Client: My question starts with the surface that a nanobody covers on FliW, a flagellar assembly protein from Gryllotalpicola. Both chains are numbered sequentially, with no antibody scheme.

The target, possibly a single domain, is: MSATVELIAPLAGIPGTSYVIDEVDAGLFTLRSLSEPLRLFVVEGASLPTYQPELDDAQIAALGLTEPDDAELYVVVNPADGTPTLNLLAPIIVNRHSRRGAQLVLDASRWPLRASLDELLAS

The starting binder is: QVQLQESGGGLVQAGGSLRLSCTVSGRISSRSYVGWFRQAAGKGREFVAAMRWSSGSTYHTDSVKGRFTISKDSAKNTMYLQMNSLKPEDTAVYYCAHFLYLDRSTGEVLTLNWGQGTQVTVSS

Folding the sequences together gives this model.
């Protein structure tokens, strides 16, 4: 299933703001740029039950979120050499109604940039 | 971390058969696949065959379909690749891999771990 995402600002180092999110396996998605030949693997937050980050009021307002169920949460998979990791520090949050989104930097003392995939792989 | 150990490689004449084994240690997620990739000298890695571990569903690249069969023995936690009607073009290092996703159209793979590889050489 495919859905659009319009980011309020470009991802660092990547021009453009228009993307498509495609589910490629249960809980695993790609975020595909409409302006560059580029895609990222992202994991749906529902697949990570212990990952429940808090957004501040400014972040909530910027995305027009009015209740928790309005937000779709996606975590970027870092495809580093060897074992890939999850970027829990900077999730992509999408308003499910407007399809506007942003990559939001959270509290680094609480959320790592390079997390193990252990939670995703738990059955 | 899932650990993978290949065995069964060797030298075989064209038209012959060989069976590769991959012993898996550790817990394999219901979300993941275990399968075989190969890399011929001077070439990139290519997908051969895989199994979604939970369901047992199997997948093969077109060039080996009908000749190679992937299977598992759950009691031994071992996956097999039965290779029949081997051709010199099948010569490669064969790797067992544990992975989350393979894009069948581009060959892009999201790999969790690789085995060490086992050499298969098919003489003409």
């Amino acid at each position: 299933m495919s859905a659009t995402v319009e980011l309020i600002a470009p991802l660092a180092g990547i021009p453009g703001t228009s993307y498509v999110i495609d589910e490629v396996d249960a809980g695993l998605f790609t975020l595909r740029s409409l302006s560059e030949p580029l895609r990222l693997f992202v994991v749906e937050g529902a697949s990570l039950p212990t990952y429940q980050p808090e957004l501040d009021d400014a972040q909530i307002a910027a995305l027009g979120l009015t209740e928790p169920d309005d937000a779709e949460l996606y975590v970027v998979v870092n495809p580093a050499d060897g074992t890939p990791t999850l970027n829990l520090l900077a999730p992509i949050i999408v308003n499910r109604h407007s399809r506007r989104g942003a990559q939001l930097v959270l509290d680094a003392s609480r959320w790592p940039l390079r997390a193990s995939l252990d939670e995703l792989l738990a059955s | 971390q899932v650990q993978l150990q290949e065995s069964g490689g060797g030298l075989v004449q064209a038209g012959g058969s060989l069976r590769l084994s991959c012993t898996v240690s550790g817990r394999i997620s219901s979300r993941s696949y275990v399968g075989w990739f190969r890399q011929a000298a001077g070439k990139g890695r290519e997908f051969v065959a895989a199994m979604r571990w939970s369901s047992g569903s199997t997948y093969h690249t077109d060039s080996v379909k009908g000749r190679f069969t992937i299977s598992k023995d759950s009691a031994k936690n071992t996956m097999y690749l039965q290779m029949n009607s081997l051709k010199p073009e099948d010569t490669a290092v064969y790797y067992c891999a544990h992975f989350l996703y393979l894009d069948r159209s581009t060959g892009e793979v999201l790999t969790l771990n690789w085995g060490q590889g086992t050499q298969v050489t098919v003489s003409s």

Consultant: The patch includes the target's strand residues V24, L28 and F41, the charged D25 and R39, a loop around P84, and a helical stretch at L120 and L121. All structures and binding changes here are computed, not measured.

Client: Would S30Y together with L110I be a step backward for this binder?

Consultant: No, a predicted step forward, and this design becomes the incumbent. In CDR1, position 30 only grazes the target's S123 as either serine or tyrosine. In CDR3, I110 keeps leucine's packing on the target's F41 and P84 but gives up L28. This design alone cannot say which mutation helps.

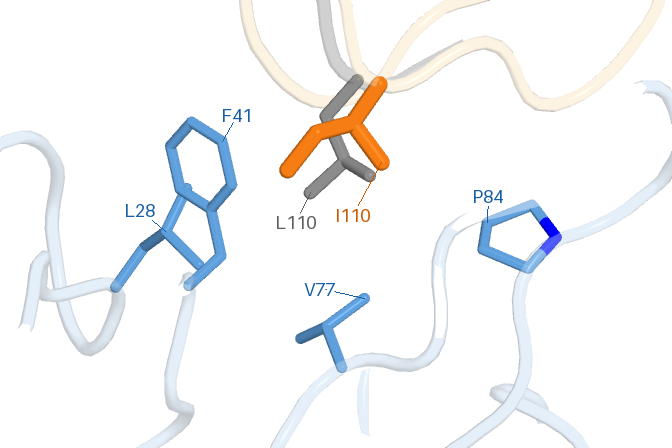
L110I near the target's L28, F41, V77 and P84, with the old side chain gray, the new one orange and the target blue. Throughout, dashed lines are the polar contacts of just the one model drawn; a bond that most other predictions lack is treated as absent in the text.

Client: Is my colleague right that the reversal, Y30S, binds more poorly than the incumbent?

Consultant: No, it is predicted to bind more strongly, and it takes over. The restored serine hydrogen-bonds to the backbone of the target's S123, which tyrosine hardly reaches. Only L110I now differs from the start, so that mutation earns the credit for the earlier gain.

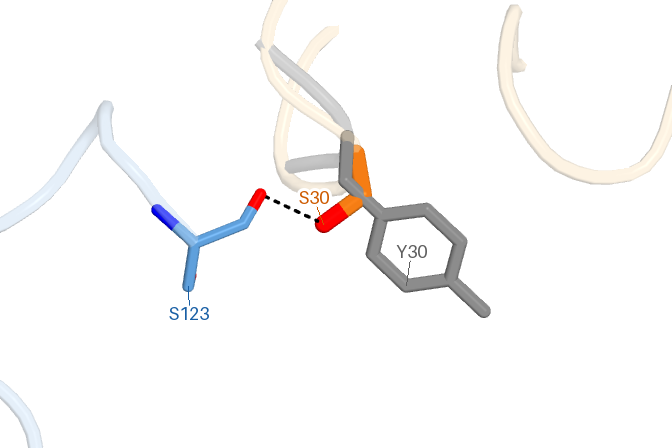
Y30S beside the target's S123.

Client: Which direction does affinity move with E108Y?

Consultant: Sharply downward, in the prediction. The CDR3 glutamate forms a salt bridge with the target's R39 and rests against F41. With tyrosine, no reliable binding arrangement emerges, suggesting that a ring cannot substitute for the negative charge.

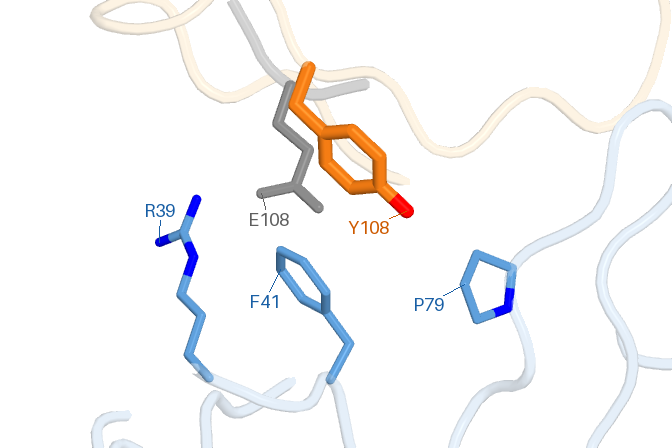
E108Y with the target's R39, F41 and P79.

Client: Does L112W retain less affinity than the incumbent?

Consultant: Yes, far less is expected. This CDR3 leucine sits against the target's P84 and L121. Tryptophan keeps P84, trades L121 for L117 and hydrogen-bonds to D118. Elsewhere, the binder's L100 gains the target's L28, but its R31 loses L120 and its Q1 loses T83. The bulky ring probably unsettles its neighbors.

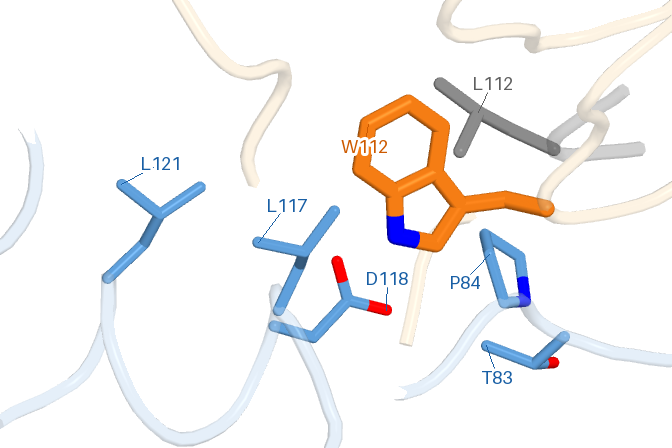
L112W among the target's T83, P84, L117, D118 and L121.

Client: Consider L100F with Y101F. Does the pair raise, lower or preserve binding?

Consultant: It lowers predicted binding. In CDR3, L100 only skims the target, whereas F100 packs against its L28, V43, L117 and L121. F101 keeps tyrosine's contacts with the target's V24, L28 and F41 and adds D25. Despite other new contacts, the binder's R31 again loses L120, and its Q1 loses T83.

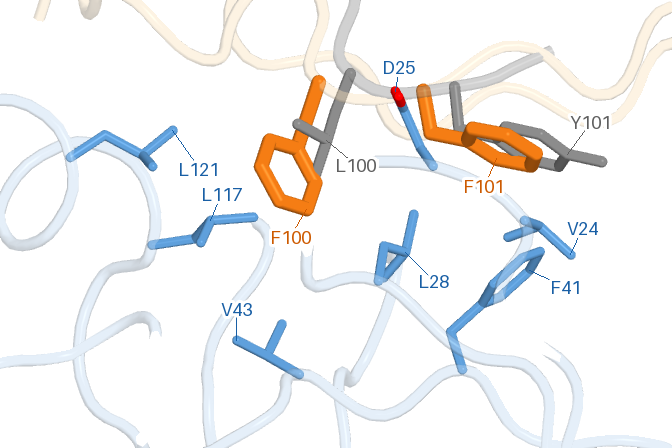
L100F and Y101F with the target's V24, D25, L28, F41, V43, L117 and L121.

Client: Would L100F alone be a step backward?

Consultant: Yes, modelled binding worsens. F100 packs as it does in the pair, and the same contacts vanish elsewhere, so it suffices to cause a decline, perhaps by displacing the binder's R31. Extra hydrophobic contact need not make a better interface. The effect of Y101F alone remains unknown.

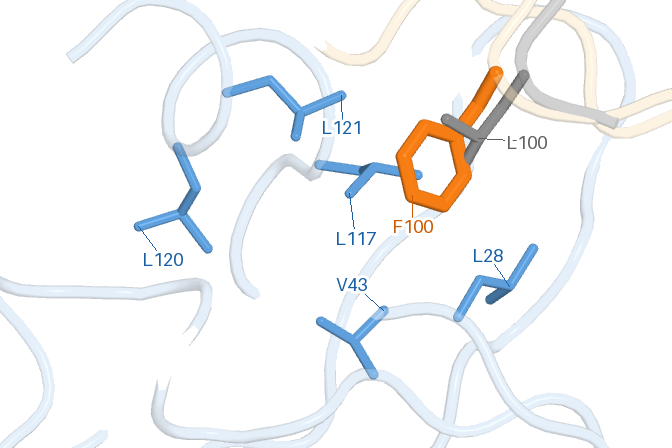
L100F near the target's L28, V43, L117, L120 and L121.

Client: My colleague thinks R52Q binds more poorly than the incumbent. Is that true?

Consultant: The prediction agrees, by a wide margin. This CDR2 arginine makes a salt bridge with the target's D25, and the glutamine variant cannot be placed with confidence. Being shorter and neutral, glutamine is presumably a poor partner for that aspartate.

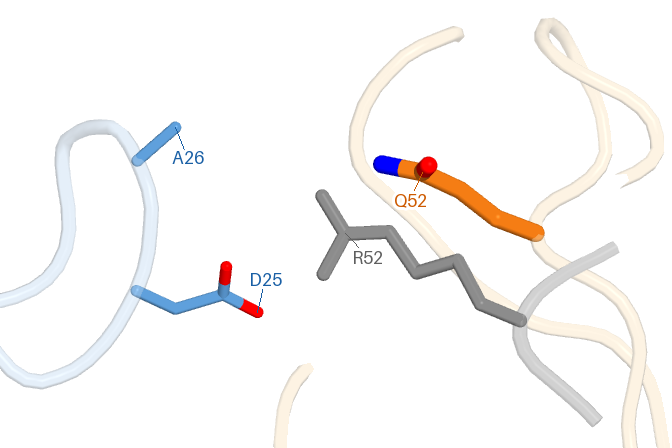
R52Q beside the target's D25 and A26.

Client: Which way does affinity go with R27N?

Consultant: Steeply downward, as computed. In the incumbent, this CDR1 arginine lies against the target's A122 and hydrogen-bonds to its backbone. Asparagine makes no lasting contact, probably because it lacks the reach.

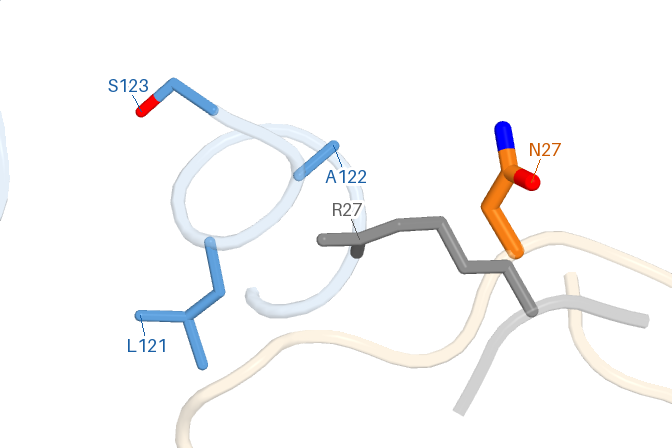
R27N near the target's L121, A122 and S123.

Client: Does Y101V retain less affinity than the incumbent?

Consultant: Yes, much less by prediction. The tyrosine ring covers the target's V24, L28 and F41, while valine leaves the complex poorly defined. It is hydrophobic too, but likely too small to span that patch.

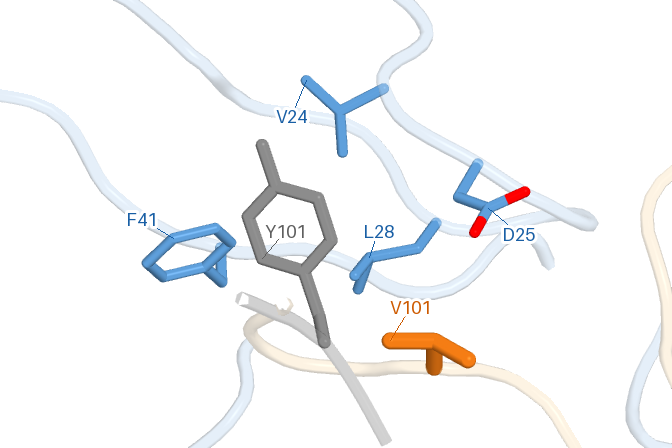
Y101V with the target's V24, D25, L28 and F41.

Client: Consider R31I. Does it raise, lower or preserve binding?

Consultant: It greatly lowers computed binding. This CDR1 arginine hydrogen-bonds to the target's S47 and S123 and to the backbones of A26 and L120, and also packs on L120. Isoleucine's side chain can donate no hydrogen bonds, which may be why no dependable pose appears.

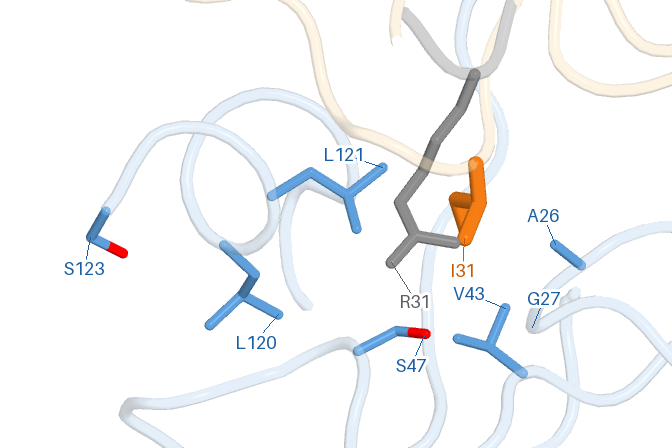
R31I among the target's A26, G27, V43, S47, L120, L121 and S123.

Client: Would D103Q be a step backward?

Consultant: Yes, a large predicted one. The binder's D103, in CDR3, shares the target's R39 with E108 as a second salt bridge. With neutral glutamine the binding mode becomes uncertain, so one acidic partner seems insufficient.

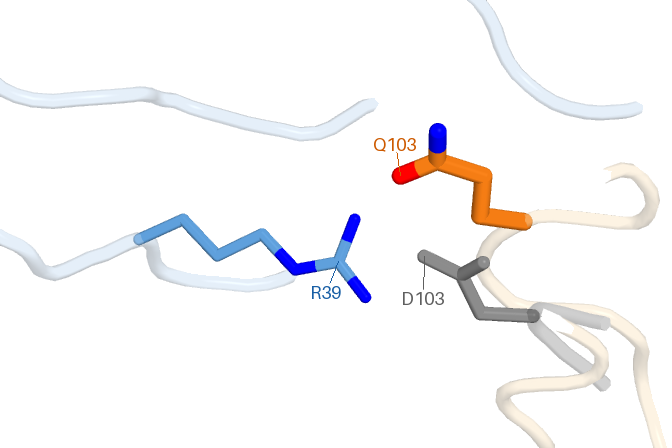
D103Q beside the target's R39, with the variant laid onto the earlier design's pose.

Client: My colleague suspects R31W binds more poorly than the incumbent. What is your opinion?

Consultant: Your colleague has the prediction's support: it is far weaker, with no trustworthy placement. Tryptophan offers bulk and one hydrogen-bond donor, but arginine has several donors on a flexible chain. Together with isoleucine's result, this suggests the site needs arginine's polar network.

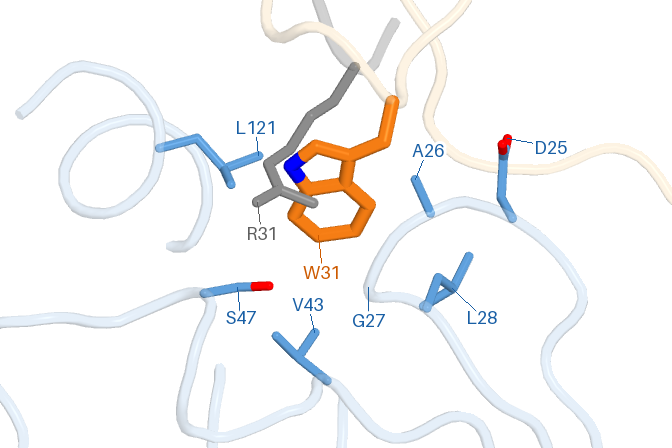
R31W among the target's D25, A26, G27, L28, V43, S47 and L121.

Client: Which direction does affinity move with I110V?

Consultant: Far downward, in the model. Isoleucine packs on the target's F41 and P84, while valine yields no convincing complex. Both branch near the backbone, but valine is a carbon smaller. Since isoleucine also beats leucine, size and shape both seem to matter.

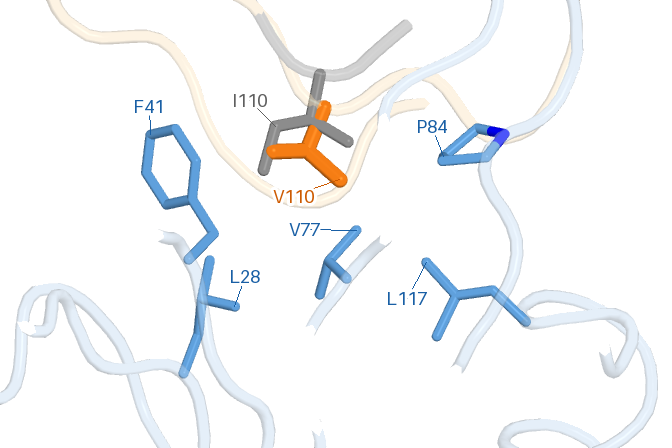
I110V near the target's L28, F41, V77, P84 and L117.

Client: Does Y33H retain less affinity than the incumbent?

Consultant: No, it is predicted to hold more, and it becomes the incumbent. The CDR1 tyrosine hydrogen-bonds to the target's D25, whereas histidine merely brushes it. The binder's T111 gains a backbone-to-backbone hydrogen bond with the target's G82, while its Q1 loses the bond to T83. A smaller ring may let the binder settle differently, but the contacts do not clearly explain the gain.

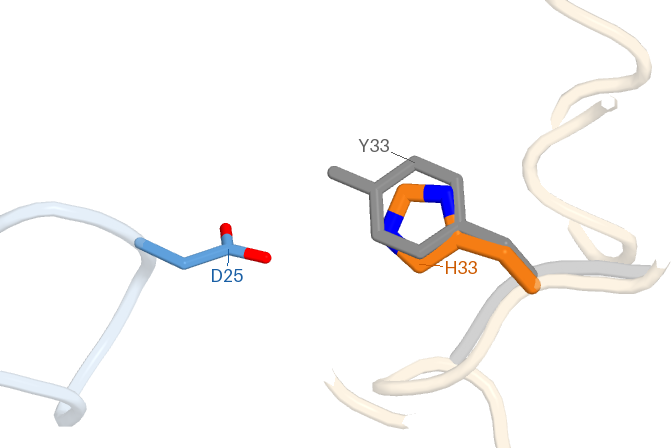
Y33H beside the target's D25.

Client: Consider L112I. Does it raise, lower or preserve binding?

Consultant: It lowers expected binding. Isoleucine keeps the target's L121 and adds a backbone hydrogen bond to T83, but loses P84. The binder's R27, S30 and T111 also lose hydrogen bonds to the target's backbone at L121, S123 and G82, respectively. With tryptophan also worse, leucine's shape appears to fit this spot best.

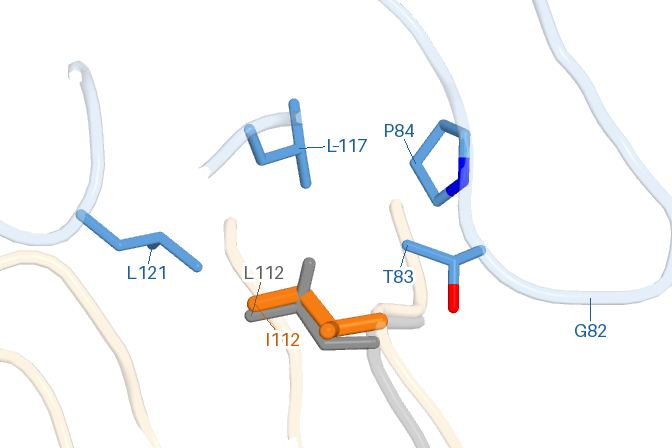
L112I among the target's G82, T83, P84, L117 and L121.

Client: Would T106Y be a step backward?

Consultant: Yes, predicted binding worsens severely. This CDR3 threonine scarcely meets the target's R39, yet tyrosine leaves no credible pose. So faint a contact does not explain the drop, though a large ring might crowd the salt bridges to R39.

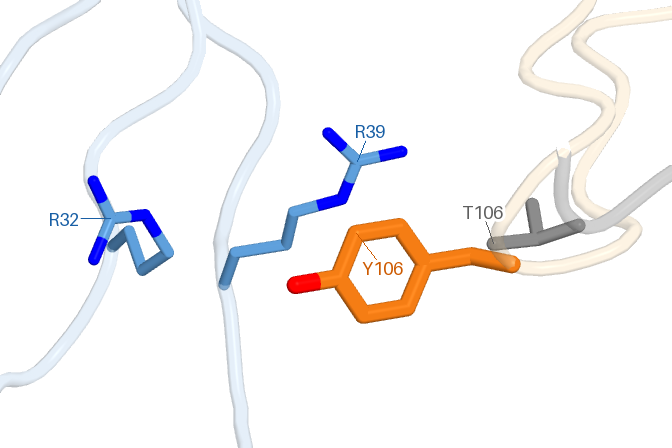
T106Y near the target's R32 and R39.

Client: Which design is best overall?

Consultant: The one carrying Y33H and L110I. It is predicted to bind far better than the start, with moderate confidence in its interface.

Its sequence is: QVQLQESGGGLVQAGGSLRLSCTVSGRISSRSHVGWFRQAAGKGREFVAAMRWSSGSTYHTDSVKGRFTISKDSAKNTMYLQMNSLKPEDTAVYYCAHFLYLDRSTGEVITLNWGQGTQVTVSS

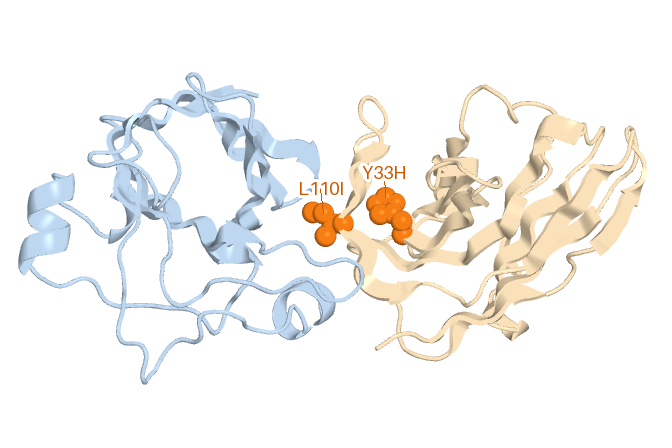
The whole final complex, with the target pale blue, the binder pale orange and side chains that differ from the start as orange spheres.

Client: So what does this target want from a binder?

Consultant: The predictions favor complementary charges: the binder's R52 against the target's D25, and both D103 and E108 against its R39. They favor long hydrogen-bond donors, the binder's R27 and R31, along with small S30, around the target's C-terminal end.

For packing, they favor an aromatic ring at binder position 101 over the target's V24, L28 and F41, isoleucine at 110 against F41 and P84, and leucine at 112 against P84 and L121. Histidine is preferred to tyrosine at binder position 33. On the binder, they argue against neutralizing those charges, shrinking 101 or 110, swapping leucine for isoleucine at 112, or putting bulky rings at 30, 100, 106 or 112.